# Editing a minibinder against a DUF559 protein

The target was a DUF559 domain-containing protein from Sphingomonadaceae.

Target sequence: MRLEGSPSGKRNAKKLRREMTPPEIALWLALRHNDAGLRFRKQHGVGDYVLDFYCAPARLAIEVDGEVHGRGDRPARDAERDAALTAQGLLVVRYPASDVLRDLDHVERQIIAVAVERRDTFRG

Starting binder: QEEKFRDYDDEDDDDEEFDERMIAAMKAFEKEMEDMEKEAKEYKKRGVKDSKEAKEINEQIKRMRKRYDKFKRIKDEHKREEEKEKQ

Backbone model:
């Protein structure tokens, strides 16, 4: 599966690297030091979307949601985004930013467990 | 670069920004722990410091402190490795 983003997606990933929120930074630091030997990429472009984090062997996208006040059309945009990513074989998991800070060890363990299970499934 | 290391576009680009990211994450933990400590003090003021909710928030603070200390150790080790390479 080719998960390389479009030119606009790649350009957006470079911009977003410089604008990561502190919860996203904390999660990135946890994921890069995982014990499972998994490689996570931050700010990865897929089509016209930029994923907060991505694990290619697991086909897993991770999103950190900092939503404080919902917009009227945000649920429809998320559903459309998720459908596009799922059609490409990705699983999308989402965590509130507050959970990332207050319960980082748990969030990390859940992400690693899902990633390992999916990686092993794809290996056969 | 694309074949030499497992995550060059994310990790190698970050050598110059590594300390800034560590500091930002540590500051976020400090701020969140301060807010949670205020919540814990409210339970103490109301005489319910042993409630399930108070115990849960205090356990969260303990885990956050451990993660903060881990980030600090990683940051300190990264600095020592840089100084060795300059010697």

Every structure here was computed, and every binding outcome was inferred from those models rather than measured.

1. The first design combined D13L, A25I and F71D. Binder Asp13 had no stable partner, Ala25 in the first helix lay against target Ala26, and Phe71 in the second covered target Ala26 and Leu29. Predicted binding was reduced, and the edits were dropped. The new isoleucine reached target Ile25 as well as Ala26, but Leu13 and Asp71 held no contact. Losing the ring from a nonpolar patch was a plausible cause, although the edits were not separated.

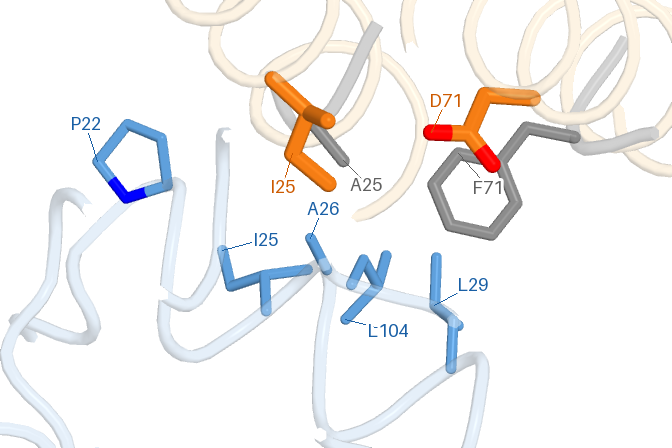
A25I and F71D near target Ile25, Ala26 and Leu29, with old side chains gray, new ones orange and target residues blue. These views use one predicted model apiece and draw its polar contacts as dashes; the description keeps to bonds found in a majority of the models.

2. R6E and E11Q changed unengaged residues in the binder's N-terminal loop, while A25D replaced the alanine against target Ala26. The design ranked far lower and was discarded. No reliable pose emerged, but the likeliest problem was a carboxylate forced against a nonpolar surface, shedding water without gaining a partner.

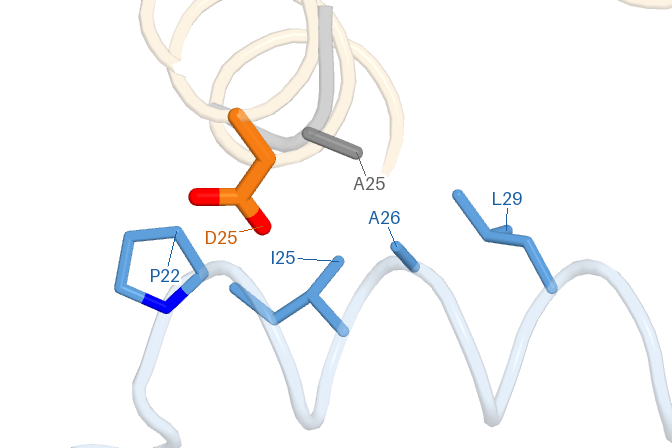
A25D superimposed on the parent pose, beside target Pro22, Ile25, Ala26 and Leu29.

3. M36F and M64F replaced a methionine on each binder helix, both resting against target Arg102. Predicted binding fell sharply, so the methionines stayed. The binder could not be placed with confidence. Flexible chains may fit around the arginine where rigid rings cannot, though either edit could have been responsible.

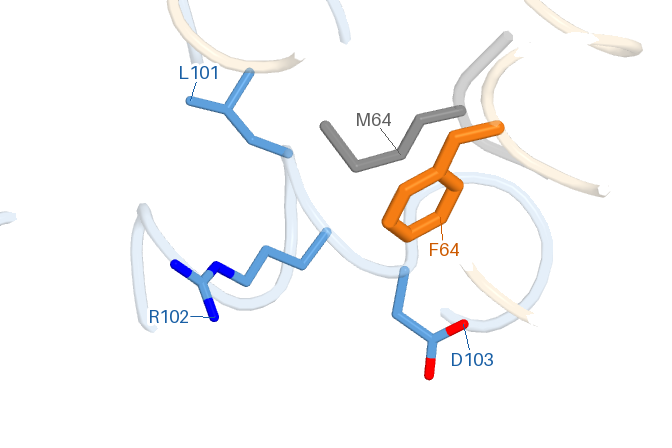
M64F overlaid on the parent pose, with target Leu101, Arg102 and Asp103.

4. Next came E32V and F71K. Binder Glu32 lay against target Leu101 and formed a salt bridge with Arg102, while binder Phe71 covered target Ala26 and Leu29. The pair was predicted to impair binding severely and was dropped. There was no dependable pose to inspect, but removing a charge pair and putting a charge on a hydrophobic patch could both have contributed.

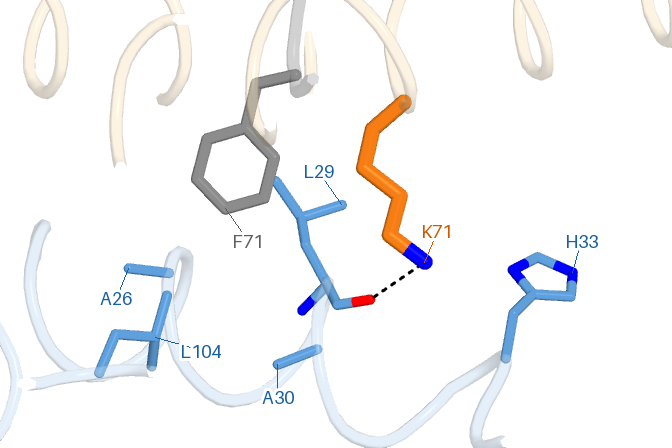
F71K among target Ala26, Leu29, Ala30 and Leu104.

5. R6S and E11L altered binder loop residues that had no lasting contact with the target. Predicted binding was essentially unchanged, and the parent sequence stood. Neither new side chain found a partner, which probably explains the tolerance.

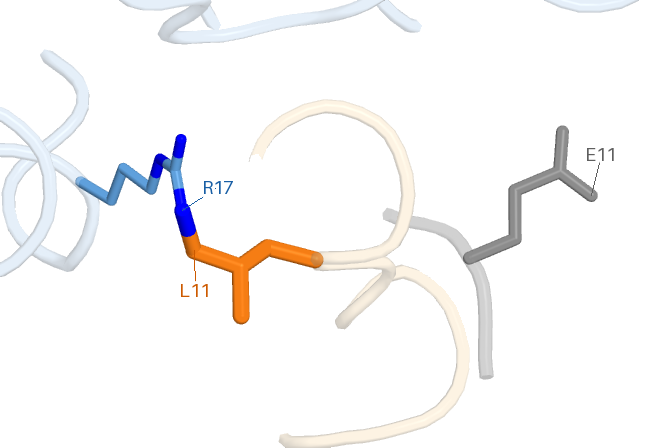
E11L near target Arg17, with the parent binder superimposed on the new pose.

6. E11D shortened an unengaged loop residue, and A28L enlarged a first-helix alanine that sat against target Pro22 and Leu101. This design ranked lower and was set aside. Binder Leu28 kept those neighbours and added target Pro23, while the pose moved, with binder Asp11 touching target Arg41 and binder Phe5 touching target Arg59 and Gly89. Despite the added contacts, leucine may have been too bulky for the helix to seat closely.

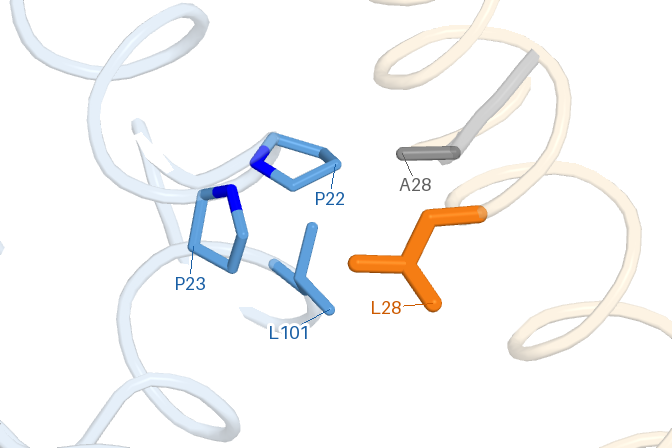
A28L beside target Pro22, Pro23 and Leu101.

7. Y8N changed a loop residue with no steady partner, and F71Y added a hydroxyl to the ring over target Ala26 and Leu29. Predicted binding improved, and both edits entered the parent sequence. Binder Tyr71 preserved the packing and hydrogen-bonded to the backbone of target Ala26, whereas binder Asn8 stayed free. As the pose adjusted, binder Phe5 met target Arg59, Gly89 and Leu90, and binder Asp9 lost its salt bridge to target Arg41. The tyrosine was the likelier contributor, adding a polar anchor without sacrificing the ring.

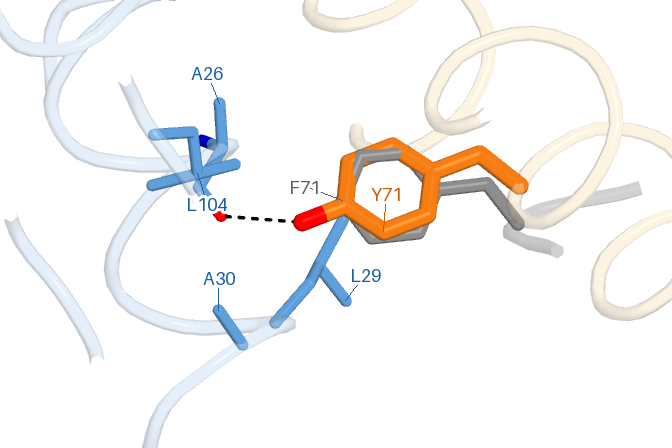
F71Y with target Ala26, Leu29, Ala30 and Leu104.

8. K4Y, R21M and A24T came together. Binder Lys4 touched target Gln88 and hydrogen-bonded to its backbone. In the first helix, Arg21 lay on target Ile25 close to the like charge of target Lys42, and Ala24 grazed target Pro22 and Ile25. The design ranked higher and became the parent sequence. Met21 spread across target Ile25, Trp28 and Leu29, and Thr24 settled against target Pro22 and Ile25. In the shifted pose, binder Tyr4 and Phe5 were disengaged, binder Phe18 met target Arg32, and binder Gln60 hydrogen-bonded to target Asp103. Fuller hydrophobic packing and relief of repulsion probably helped, though no single edit can be credited.

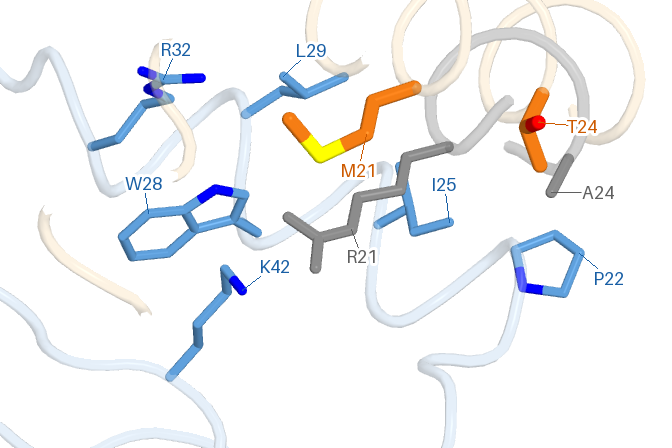
R21M and A24T facing target Pro22, Ile25, Trp28, Leu29 and Lys42.

9. D10G, E11D and D13I reworked the binder's acidic loop, where Asp10 paired with target Arg39, Asp13 paired with target Arg32, and Glu11 was free. The ranking hardly moved, and the edits were not kept. The Gly10 backbone hydrogen-bonded to target Lys42, Asp11 formed a salt bridge with target Arg41, and Ile13 lay on target Trp28. Either the new contacts offset the lost ones or neither set mattered much.

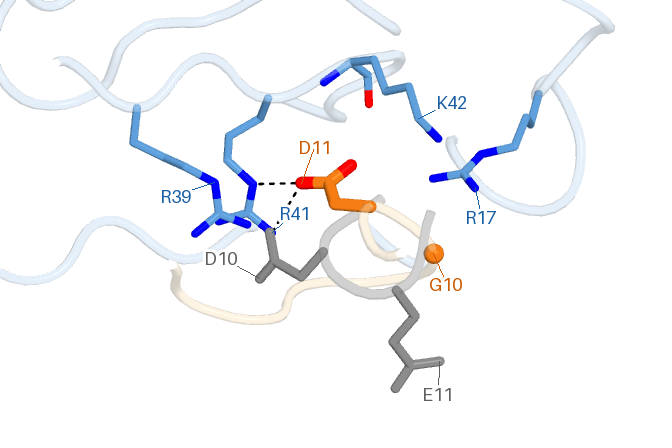
E11D and D10G near target Arg39, Arg41 and Lys42, with the parent binder overlaid on the new pose.

10. D7P changed a free loop residue, and Q60L replaced the second-helix glutamine that hydrogen-bonded to target Asp103. Predicted binding stayed level, leaving the parent sequence in place. Binder Pro7 made no stable contact, while Leu60 leaned on target Arg102 and Asp103. That packing may have compensated for the hydrogen bond.

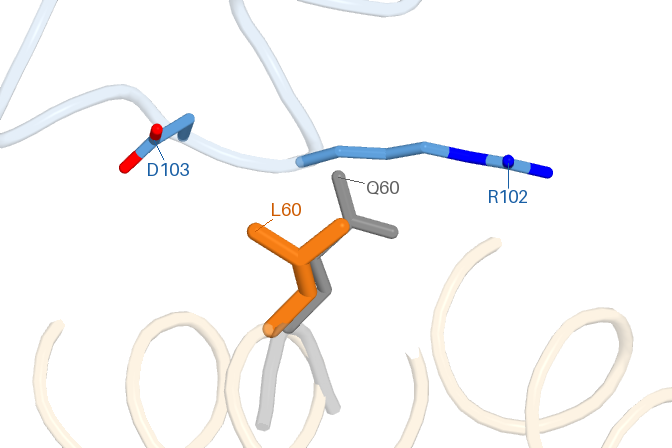
Q60L beside target Arg102 and Asp103.

11. D7P was then paired with S51E, both at binder loop positions without a regular partner. The design ranked about the same and was not adopted. Neither new residue engaged the target. The pose shifted and binder Gln60 lost its hydrogen bond to target Asp103, suggesting that this bond was dispensable.

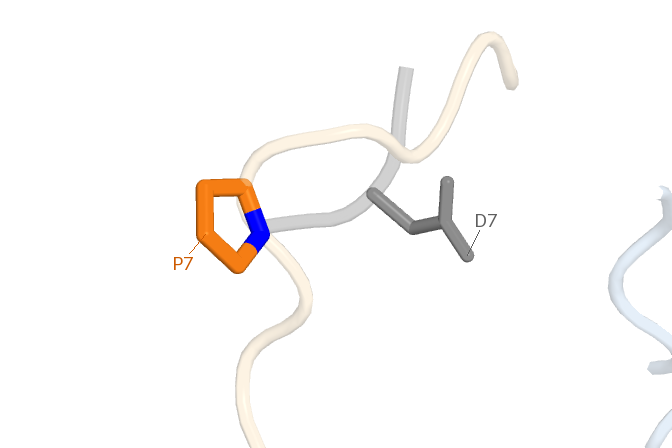
D7P with the parent binder superimposed on the new pose and no target residue close enough to draw.

12. E2V, D7P and K52A changed two loop residues and one in the second helix, none in steady contact with the target. Predicted binding was unaffected, and the parent sequence was retained. Although the pose moved, all three positions remained unengaged, consistent with their contributing little.

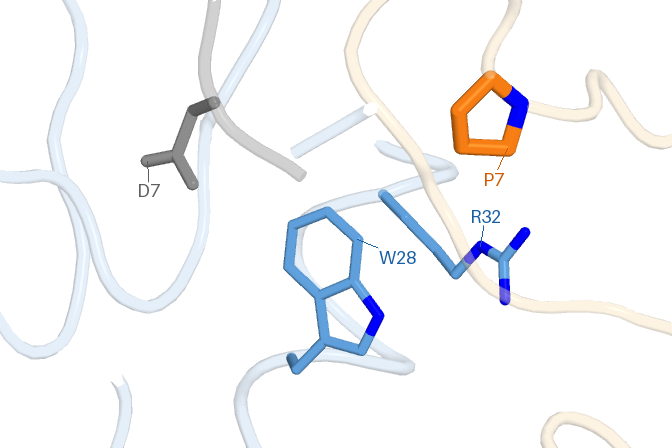
D7P with target Trp28 and Arg32, the parent binder overlaid on the new pose.

13. D13Q removed the loop charge paired with target Arg32, and F29Y modified a first-helix ring lying against target Ala26 and Leu101. This design ranked far lower and was rejected. Binder Gln13 only brushed target Lys42, and Tyr29 kept target Leu101 but lost Ala26. The pose changed, and binder Tyr71 lost a hydrogen bond that it made to the backbone of target Ala30 in the parent. Since Asp13 had been replaceable in design 9, the likelier cause was a hydroxyl poorly accommodated in a nonpolar site.

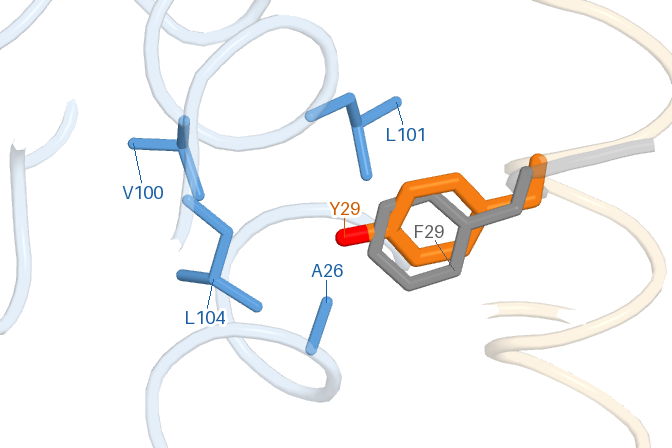
F29Y among target Ala26, Val100, Leu101 and Leu104.

14. D10E lengthened the partner of target Arg39, while Y71V replaced the tyrosine that covered target Ala26 and Leu29 and bonded to the backbone of Ala26 and Ala30. The edits were predicted to impair binding and were dropped. Neither new residue held a contact. In the altered pose, binder Phe29 reached target Leu104 and binder Asp13 parted from target Arg32. Valine, though hydrophobic, was probably too short to stand in for the ring, and it had no hydroxyl to offer.

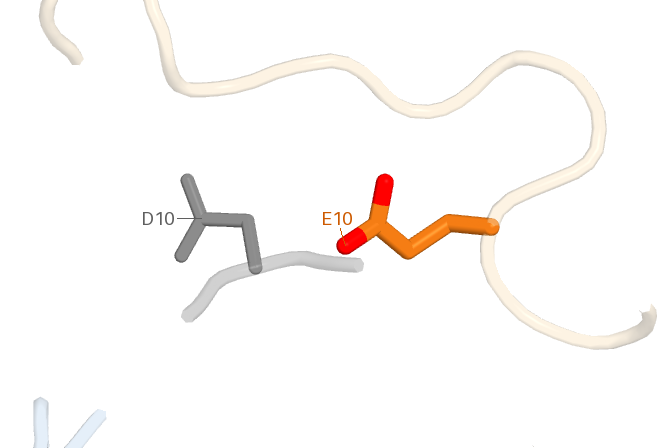
D10E with the parent binder placed on the new pose and no target residue within drawing range.

15. This design carried D12R, A28Q and R67K. Binder Asp12 skimmed target Arg32 and Lys42, and binder Ala28 sat against target Pro22 and Leu101. On the second helix, Arg67 lay across target Leu104 and formed salt bridges with Asp105 and Glu108. Predicted binding was greatly reduced, so the parent sequence stood. The pose moved, with Arg12 free and Gln28 keeping the alanine's neighbours, while Lys67 retained target Leu104 and Asp105 but lost Glu108. Crowding at position 28 and loss of the broad guanidinium group that spanned both acids were each plausible causes.

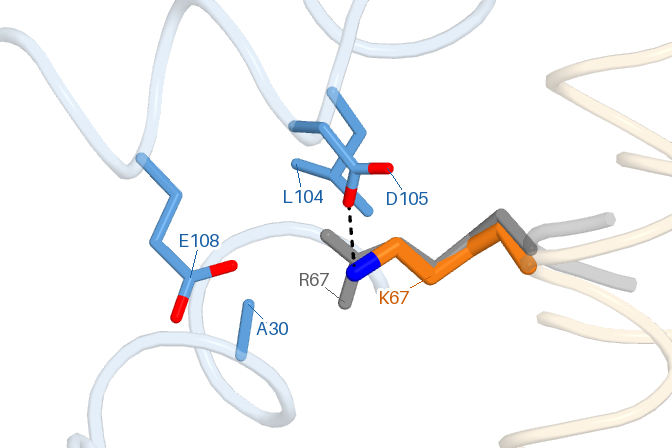
R67K beside target Leu104, Asp105 and Glu108.

16. F5R changed a loop residue that was by now unengaged, and D10G removed the side chain paired with target Arg39. There was no appreciable change in predicted binding, and neither edit was kept. The pose shifted and neither new residue held a contact, so that salt bridge appeared to be worth little.

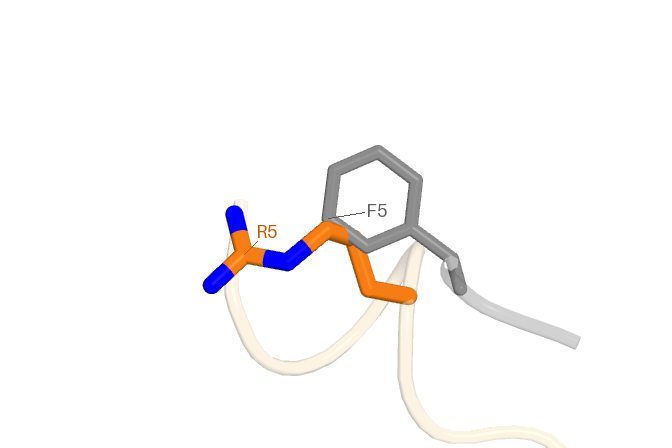
F5R with the parent binder overlaid on the new pose and no target residue near enough to show.

17. D7E and D9S altered two binder loop aspartates that lacked stable partners. The design ranked alongside the parent sequence, which was retained. Both replacements stayed free in a shifted pose, again suggesting a permissive loop.

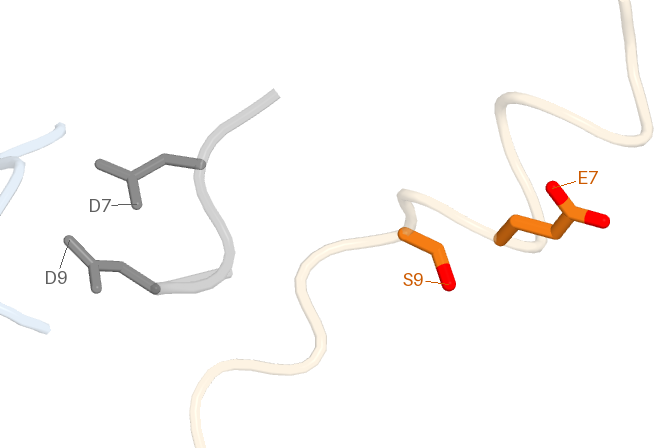
D7E and D9S with the parent binder superimposed on the new pose and no target residue in drawing range.

18. R6H, D13E and M21P changed the free binder Arg6, the aspartate paired with target Arg32, and the methionine covering target Ile25, Trp28 and Leu29. Predicted binding was reduced, and the edits were discarded. His6 just grazed target Arg41, Glu13 had no partner, and Pro21 made only glancing contact with target Ile25 and Leu29. As the pose moved, binder Phe18 left target Arg32 and binder Tyr71 lost its bond to target Ala30. Proline probably cost hydrophobic coverage and, lacking a backbone NH, may also have disturbed the helix.

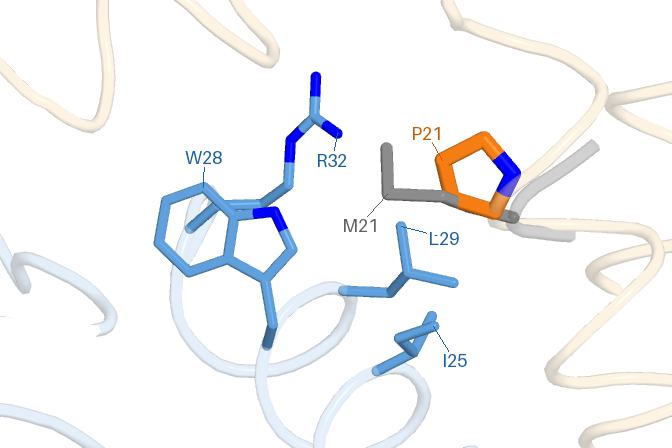
M21P facing target Ile25, Trp28, Leu29 and Arg32.

The best sequence overall was design 8, which carried K4Y, Y8N, R21M, A24T and F71Y. It ranked far above the starting binder, and its interface was predicted with confidence.

Final binder: QEEYFRDNDDEDDDDEEFDEMMITAMKAFEKEMEDMEKEAKEYKKRGVKDSKEAKEINEQIKRMRKRYDKYKRIKDEHKREEEKEKQ

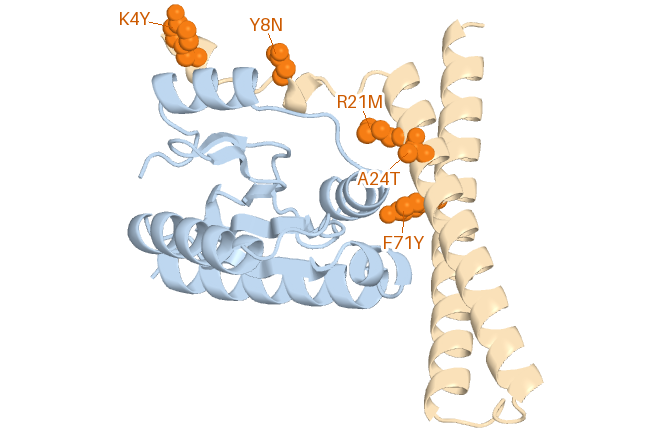
The final complex, with the target pale blue, the binder pale orange and side chains that differ from the start as orange spheres.

The predictions favored a binder whose first helix covered the nonpolar surface formed by target Pro22, Ile25, Ala26, Trp28, Leu29 and Leu101. On the binder, that meant flexible hydrophobic chains at Met21 and Met22, a modest side chain at Thr24, small residues at Ala25 and Ala28, and a ring without a hydroxyl at Phe29. From the second helix, Tyr71 supplied both aromatic packing and hydrogen bonds to the target backbone.

Beside this patch, the favored models paired opposite charges: binder Glu32 with target Arg102, binder Arg63 with target Asp103, and binder Arg67 with target Asp105 and Glu108. Binder Met36 and Met64 also lay against target Arg102. The binder's N-terminal loop and position 60 tolerated a range of edits, even when salt bridges or a hydrogen bond were lost.

The predictions argued against bulk or charge at binder position 25, larger residues at 28, proline at 21, tyrosine at 29, and short or charged residues at 71. They also disfavored designs with phenylalanine at both 36 and 64, valine at 32 or lysine at 67. Because every design combined edits, these preferences for individual positions remain inferences.